# Editing a nanobody against a RidA family protein

A tryptophan, held in a loop near the start of the chain, is the bulkiest residue at this site on a RidA family protein from Alphaproteobacteria. No binder described here was made or assayed, so all structures and outcomes are computed.

Target: MPDDERVKALFTEWGFSDAVVTGDTVYLSGVVAALRPGETDLKLAYTRAMDRLGIILGRAGVTWDDVVEMTTYHTDIPGQMPTFKEVKHLYVKAPFPAWTAIGITRLVPDNGITEIKLVAKLPKKKDGSGTP

Starting nanobody: QVQLVESGGGLVQAGGSLRLSCAASGYTIDGADVGWFRQAPGKEREGVAAMIERLDMTLYADSVKGRFTISRDKGKNTVYLQMDSLKPEDTATYYCAAGRHITNEKPFTHWGQGTQVTVSS

Here is the predicted structure of the unmutated complex.
Amino acid sequence: MPDDERVKALFTEWGFSDAVVTGDTVYLSGVVAALRPGETDLKLAYTRAMDRLGIILGRAGVTWDDVVEMTTYHTDIPGQMPTFKEVKHLYVKAPFPAWTAIGITRLVPDNGITEIKLVAKLPKKKDGSGTP
Amino acid sequence: QVQLVESGGGLVQAGGSLRLSCAASGYTIDGADVGWFRQAPGKEREGVAAMIERLDMTLYADSVKGRFTISRDKGKNTVYLQMDSLKPEDTATYYCAAGRHITNEKPFTHWGQGTQVTVSS
Repeated sequence: MPDDERVKALFTEWGFSDAVVTGDTVYLSGVVAALRPGETDLKLAYTRAMDRLGIILGRAGVTWDDVVEMTTYHTDIPGQMPTFKEVKHLYVKAPFPAWTAIGITRLVPDNGITEIKLVAKLPKKKDGSGTP
Repeated sequence: QVQLVESGGGLVQAGGSLRLSCAASGYTIDGADVGWFRQAPGKEREGVAAMIERLDMTLYADSVKGRFTISRDKGKNTVYLQMDSLKPEDTATYYCAAGRHITNEKPFTHWGQGTQVTVSS
């Protein structure tokens, strides 16, 4: 797709959000880890993506500890999974979310290596308000 | 209140360079999509450059590719557009935009008031 068409698509109001909160559940859109030009260290791509997810979680009023489901889409599971697991350990702690990992042909960005999709639950407020 | 304030516009000769800045207040650009748009008199507003954070992508209009560079400084909460090899056709009002929040917000829901760039032949 030519870049002019991609830039014009930004004006067509693509129907997605970074996250949707419904009831006590937060559904995040996938975040792509991608290698930047000249970059070969997968940890850099994964760290940026996990940090970006942390920002979105925070804006929705949750943290990594509130994540209940993680789905990951990898372009090269054998080559990528060891590094992904290492970085994931820095953010995702016990009790662990349900995790599904699958291999795919490619992601929207040409240099995308993994897309990460999360579902989280809003914590109950200590004062008993219960309404987010 | 969200405010995006552009600066750095002005008059420049063809072949010259300008750097536009967009300072954000009341809105954190870290984690947001950001973009630059322009509108010349009698023309529709057009996208110039964008950074889509969720996808880690940077896009440019074909007419500016290789000449313009979008960037951001998260510490200063500021977006930049470096414009090199300027042409008279680049003359326009340039707008900074930011968007994508929780819930179904439209892309680029926050806009600056614009800064004029005039490129003389």

Numbering runs sequentially along each chain, without an antibody scheme. Edited residues always belong to the binder, and each trial was compared with the working design, the best so far.

## Asn104 to Ile

With Asn104 changed to Ile, predicted affinity fell sharply. This CDR3 asparagine had no steady target contact, yet the variant could not be placed reliably. The contacts do not explain the loss.

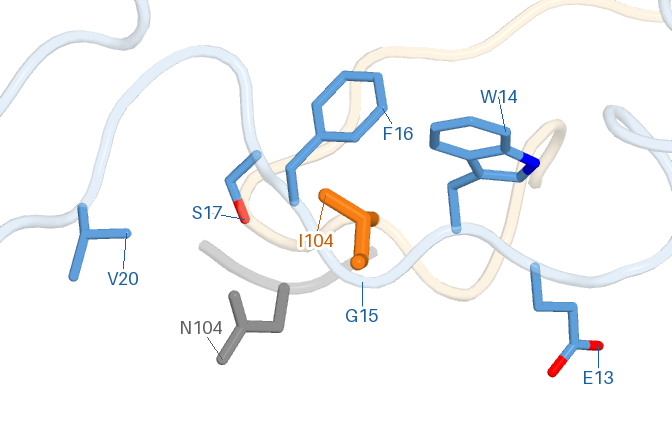
Asn104 to Ile, overlaid on the earlier pose near target Glu13 to Ser17, with the old side chain gray, the new orange and the target blue. Each close-up shows one of several predicted models, with close polar atoms joined by dashes; the text goes by what most predictions agree on, which may be fewer bonds.

## Ile52 to Pro

Next came Ile52 to Pro, and the verdict was a predicted loss. The CDR2 isoleucine had rested against target Leu10, whereas the variant's position was uncertain. Proline may have distorted the backbone leading into the loop.

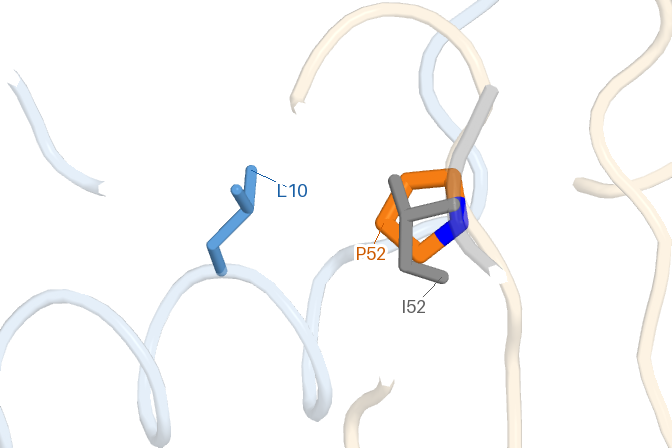
Ile52 to Pro beside target Leu10.

## Thr28 to Ile, Gly31 to Asp, Arg54 to Leu and Asn104 to Pro

The outcome of these four edits was a large drop in predicted binding. No dependable pose remained. Binder Gly31 had made a backbone hydrogen bond to target Arg52, and binder Arg54 a salt bridge to target Glu115, which leucine cannot form. No edit can be blamed alone.

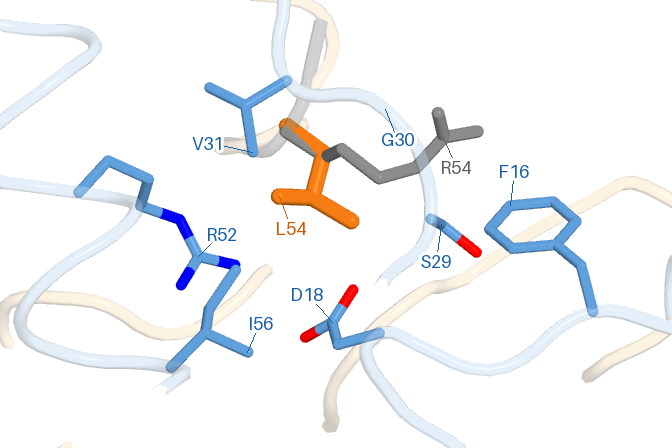
Arg54 to Leu, overlaid on the earlier pose near target Phe16 and Ser29 to Val31.

## Thr28 to Asn

As for Thr28 to Asn, the binder was expected to hold about as tightly as the working design. This CDR1 position went from no steady contact to a backbone hydrogen bond with target Arg59. That brought no clear benefit, and threonine stayed.

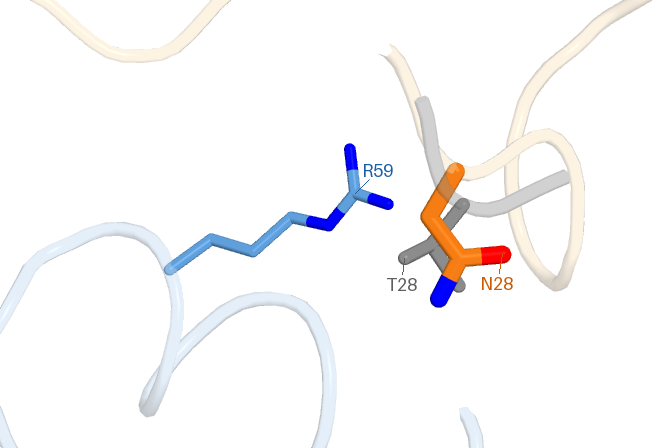
Thr28 to Asn beside target Arg59.

## Arg54 to Ser

The Arg54 to Ser variant engaged the target less strongly in prediction. Besides pairing with target Glu115, this CDR2 arginine had lain against Phe16 and Ser29 to Val31, hydrogen bonding to the backbones of Gly30 and Val32. With serine the pose was uncertain, probably for want of both reach and charge.

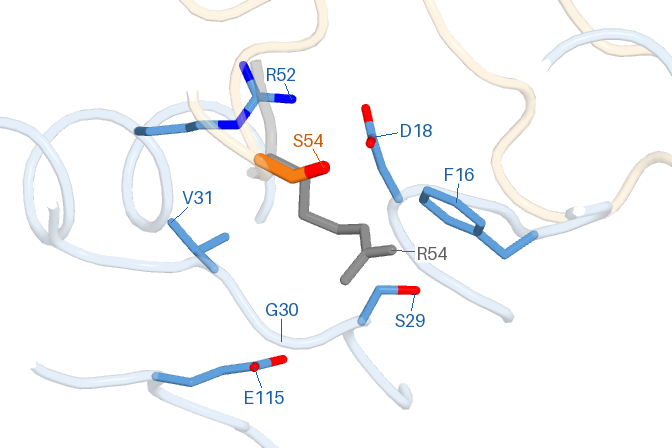
Arg54 to Ser with target Phe16, Ser29 to Val31 and Glu115.

## Asp56 to Thr

With Asp56 changed to Thr, expected affinity decreased. The CDR2 aspartate had touched target Ala34 and formed salt bridges with Arg36 and Arg48. The variant found no reliable placement, suggesting that these arginines favor an acidic partner.

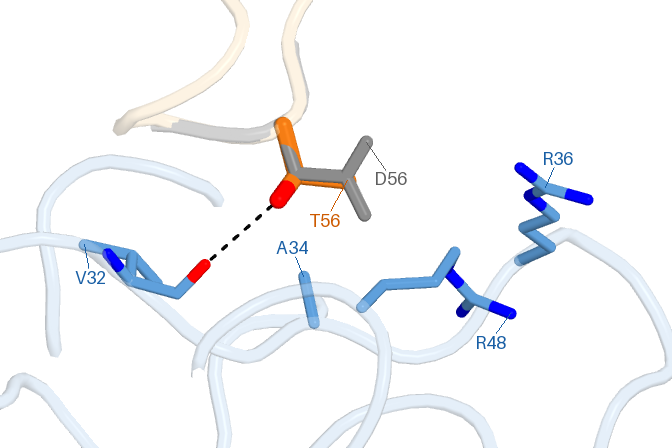
Asp56 to Thr with target Ala34, Arg36 and Arg48.

## Thr103 to Asn

Next came Thr103 to Asn, and the verdict was a predicted gain. Threonine had paired backbone to backbone with target Ala19. Asparagine kept that bond, leaned on Val20 and hydrogen bonded to the backbone of Val21. Its amide probably suits the strand's exposed peptide groups.

Binder His101 also gained backbone pairing with Ala19, while binder Leu59 and Asn104 met target Leu10 and Ser17, respectively. Asn103 joined the working design.

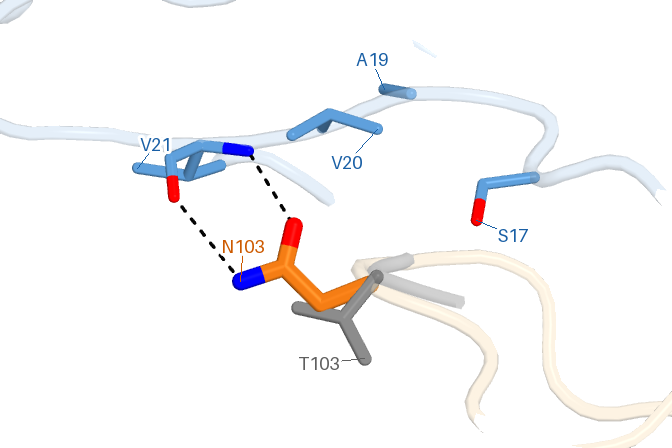
Thr103 to Asn along target Ala19, Val20 and Val21.

## Ile52 to Leu, Leu55 to Arg, Ile102 to Asp and Asn103 to Phe

The outcome of this set was much weaker predicted engagement. Binder Ile52 had contacted target Phe16, Leu55 had met Trp14, and Ile102 had nestled against Ala19, Arg59 and Ala60. The variant had no trustworthy pose. Charging greasy contacts and removing the Asn103 amide are plausible causes, but were not separated.

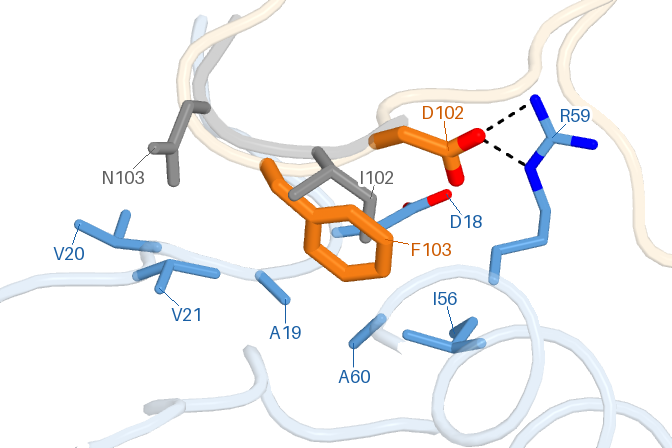
Asn103 to Phe and Ile102 to Asp near target Ala19 to Val21, Arg59 and Ala60.

## Leu59 to Gln, His101 to Ser, Glu105 to Arg and Lys106 to Ser

As for these edits, the binder was predicted to hold more tightly. Its pose shifted, and position 59 traded target Leu10 for a glancing touch on Trp14. His101 had hydrogen bonded to target Asp18, Ala19 and Arg59, whereas serine only brushed Ser17 to Ala19. Positions 105 and 106 had no steady contact before or after.

Binder Met57 exchanged target Pro109 for Trp14, and binder Arg100 gained Phe16. These contacts do not clearly explain the improvement. All four edits were carried forward, with none individually credited.

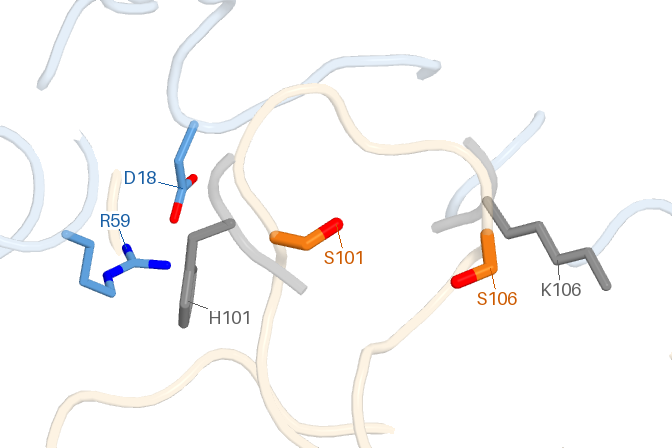
His101 to Ser and Lys106 to Ser, with target Asp18 and Arg59.

## Arg100 to His

The Arg100 to His variant was modelled to engage less strongly than the working design. The CDR3 arginine had lain against target Phe16 and Asp18, with a backbone hydrogen bond to Arg59. Histidine merely rested on Arg59, and binder Ile102 and Asn104 also lost contacts. A shorter, mostly neutral side chain may suit the space beside Asp18 less well.

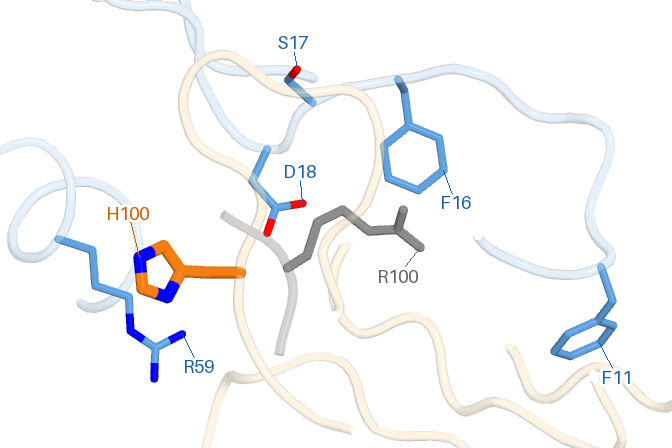
Arg100 to His with target Phe16, Asp18 and Arg59.

## Pro107 to Arg

With Pro107 changed to Arg, predicted affinity increased. The CDR3 proline had simply touched target Phe11. Arginine hydrogen bonded to the Phe11 backbone, lay along Thr12 and made a backbone hydrogen bond with Glu13. A long hydrogen bond donor seems to suit this loop.

Elsewhere, binder Thr28 and Asp30 gained backbone bonds to target Arg59, and binder Ile52 reached Trp14, though some other contacts lapsed. The edit was kept.

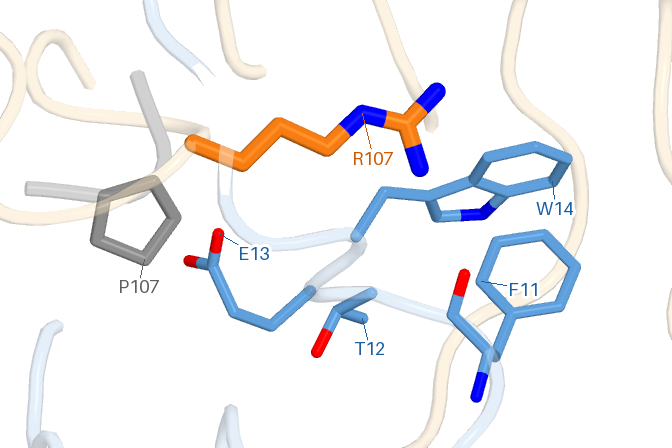
Pro107 to Arg along target Phe11 to Trp14.

## Tyr27 to Phe, Glu53 to Asp, Ile102 to Thr and Arg107 to Tyr

These edits came together, and the verdict was a predicted loss. Position 27 gave up a faint touch on target Arg59, while Asp53 preserved the salt bridge to target Arg52. Thr102 kept Ala19 but exchanged Arg59 and Ala60 for Val21. Tyr107 lay across target Glu13 to Phe16 without arginine's hydrogen bonds. The changes at 102 and 107 are suspects, but neither was isolated.

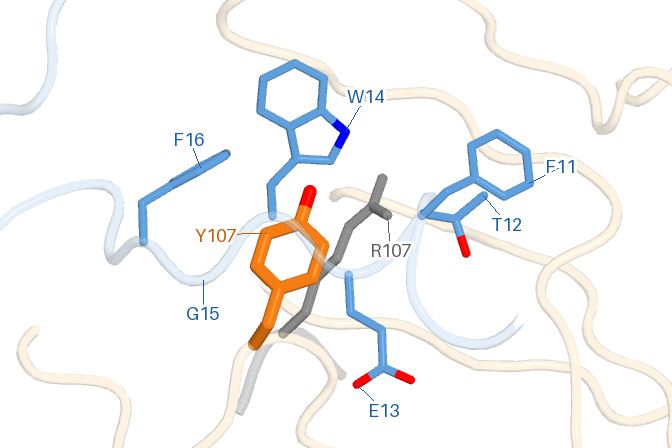
Arg107 to Tyr along target Phe11 to Phe16.

## Arg54 to Lys

The outcome of Arg54 to Lys was weaker computed binding. Lysine retained the packing and the backbone pairing with target Val32, but lost the Gly30 hydrogen bond and Glu115 salt bridge. Positive charge alone was apparently insufficient, and arginine's longer reach and forked tip probably mattered.

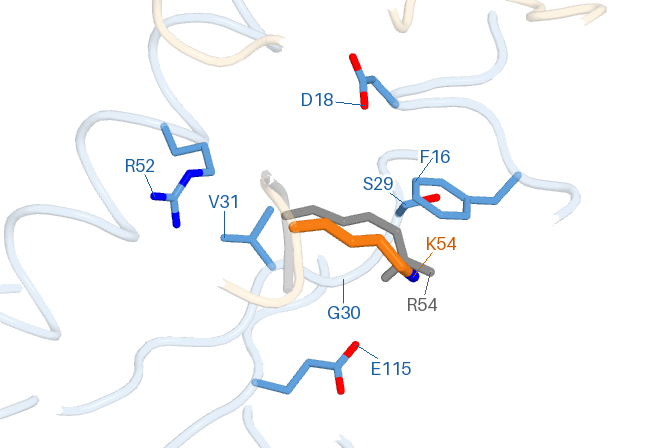
Arg54 to Lys with target Phe16, Gly30 and Glu115.

## Arg107 to Phe

As for Arg107 to Phe, the binder was expected to hold more loosely. Phenylalanine touched target Phe11 but gave up the hydrogen bonds and the Thr12 contact. Together with the proline and tyrosine results, this suggests that packing alone serves the position less well.

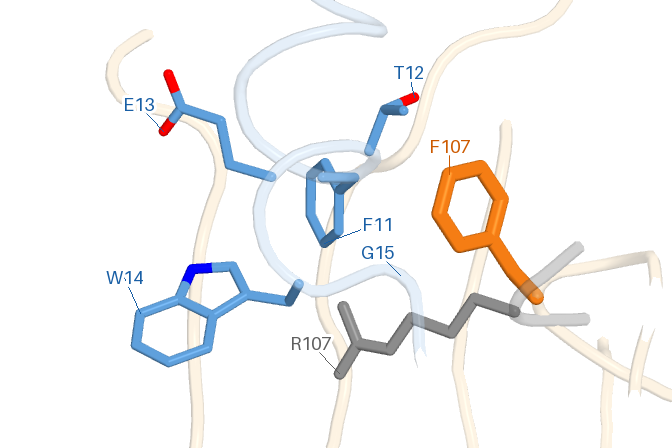
Arg107 to Phe beside target Phe11 to Gly15.

## Asp56 to Tyr, Ser101 to Ala, Asn104 to Arg and Ser106 to Tyr

This variant was predicted to engage far less strongly than the working design. Binder Asp56 had paired with target Arg36, Ser101 had by now formed hydrogen bonds with Asp18 and Arg59, Asn104 had contacted Ser17, and Ser106 had grazed Glu13. No reliable pose survived. Lost polar contacts and added bulk could both have contributed.

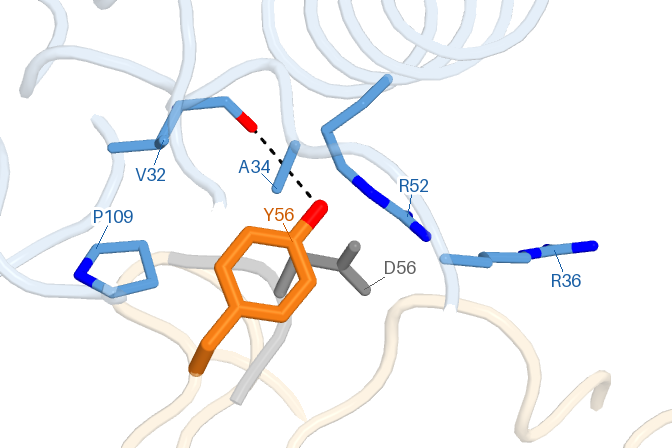
Asp56 to Tyr near target Ala34, Arg36 and Pro109.

## What this target wants from a binder

The best design carried Gln59, Ser101, Asn103, Arg105, Ser106 and Arg107. Its interface was modelled with confidence, and its predicted binding was far better than at the start.

Final nanobody: QVQLVESGGGLVQAGGSLRLSCAASGYTIDGADVGWFRQAPGKEREGVAAMIERLDMTQYADSVKGRFTISRDKGKNTVYLQMDSLKPEDTATYYCAAGRSINNRSRFTHWGQGTQVTVSS

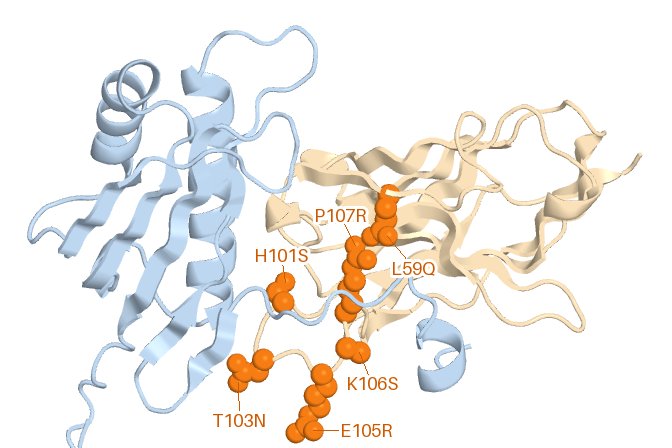
The final complex, with the target pale blue, the binder pale orange and side chains differing from the start as orange spheres.

In CDR2, the predictions favor arginine at 54 to reach target Gly30 and Glu115, and aspartate at 56 facing Arg36. An acid at 53 paired with target Arg52, while hydrophobic residues at 52, 55 and 57 covered Trp14, Phe16, Val108 and Pro109.

In CDR3, they favor backbone pairing with target Asp18 and Ala19, asparagine at 103 for the Val21 backbone, and arginine at 107 for the loop around Phe11. Arginine at 100 and asparagine at 104 are worth retaining, as is isoleucine at 102, though that evidence came only from combined edits.

The predictions argue against replacing Arg54, even with lysine, or neutralizing Asp56. They also disfavor proline at 52, histidine at 100, isoleucine at 104 and an aromatic ring in place of Arg107.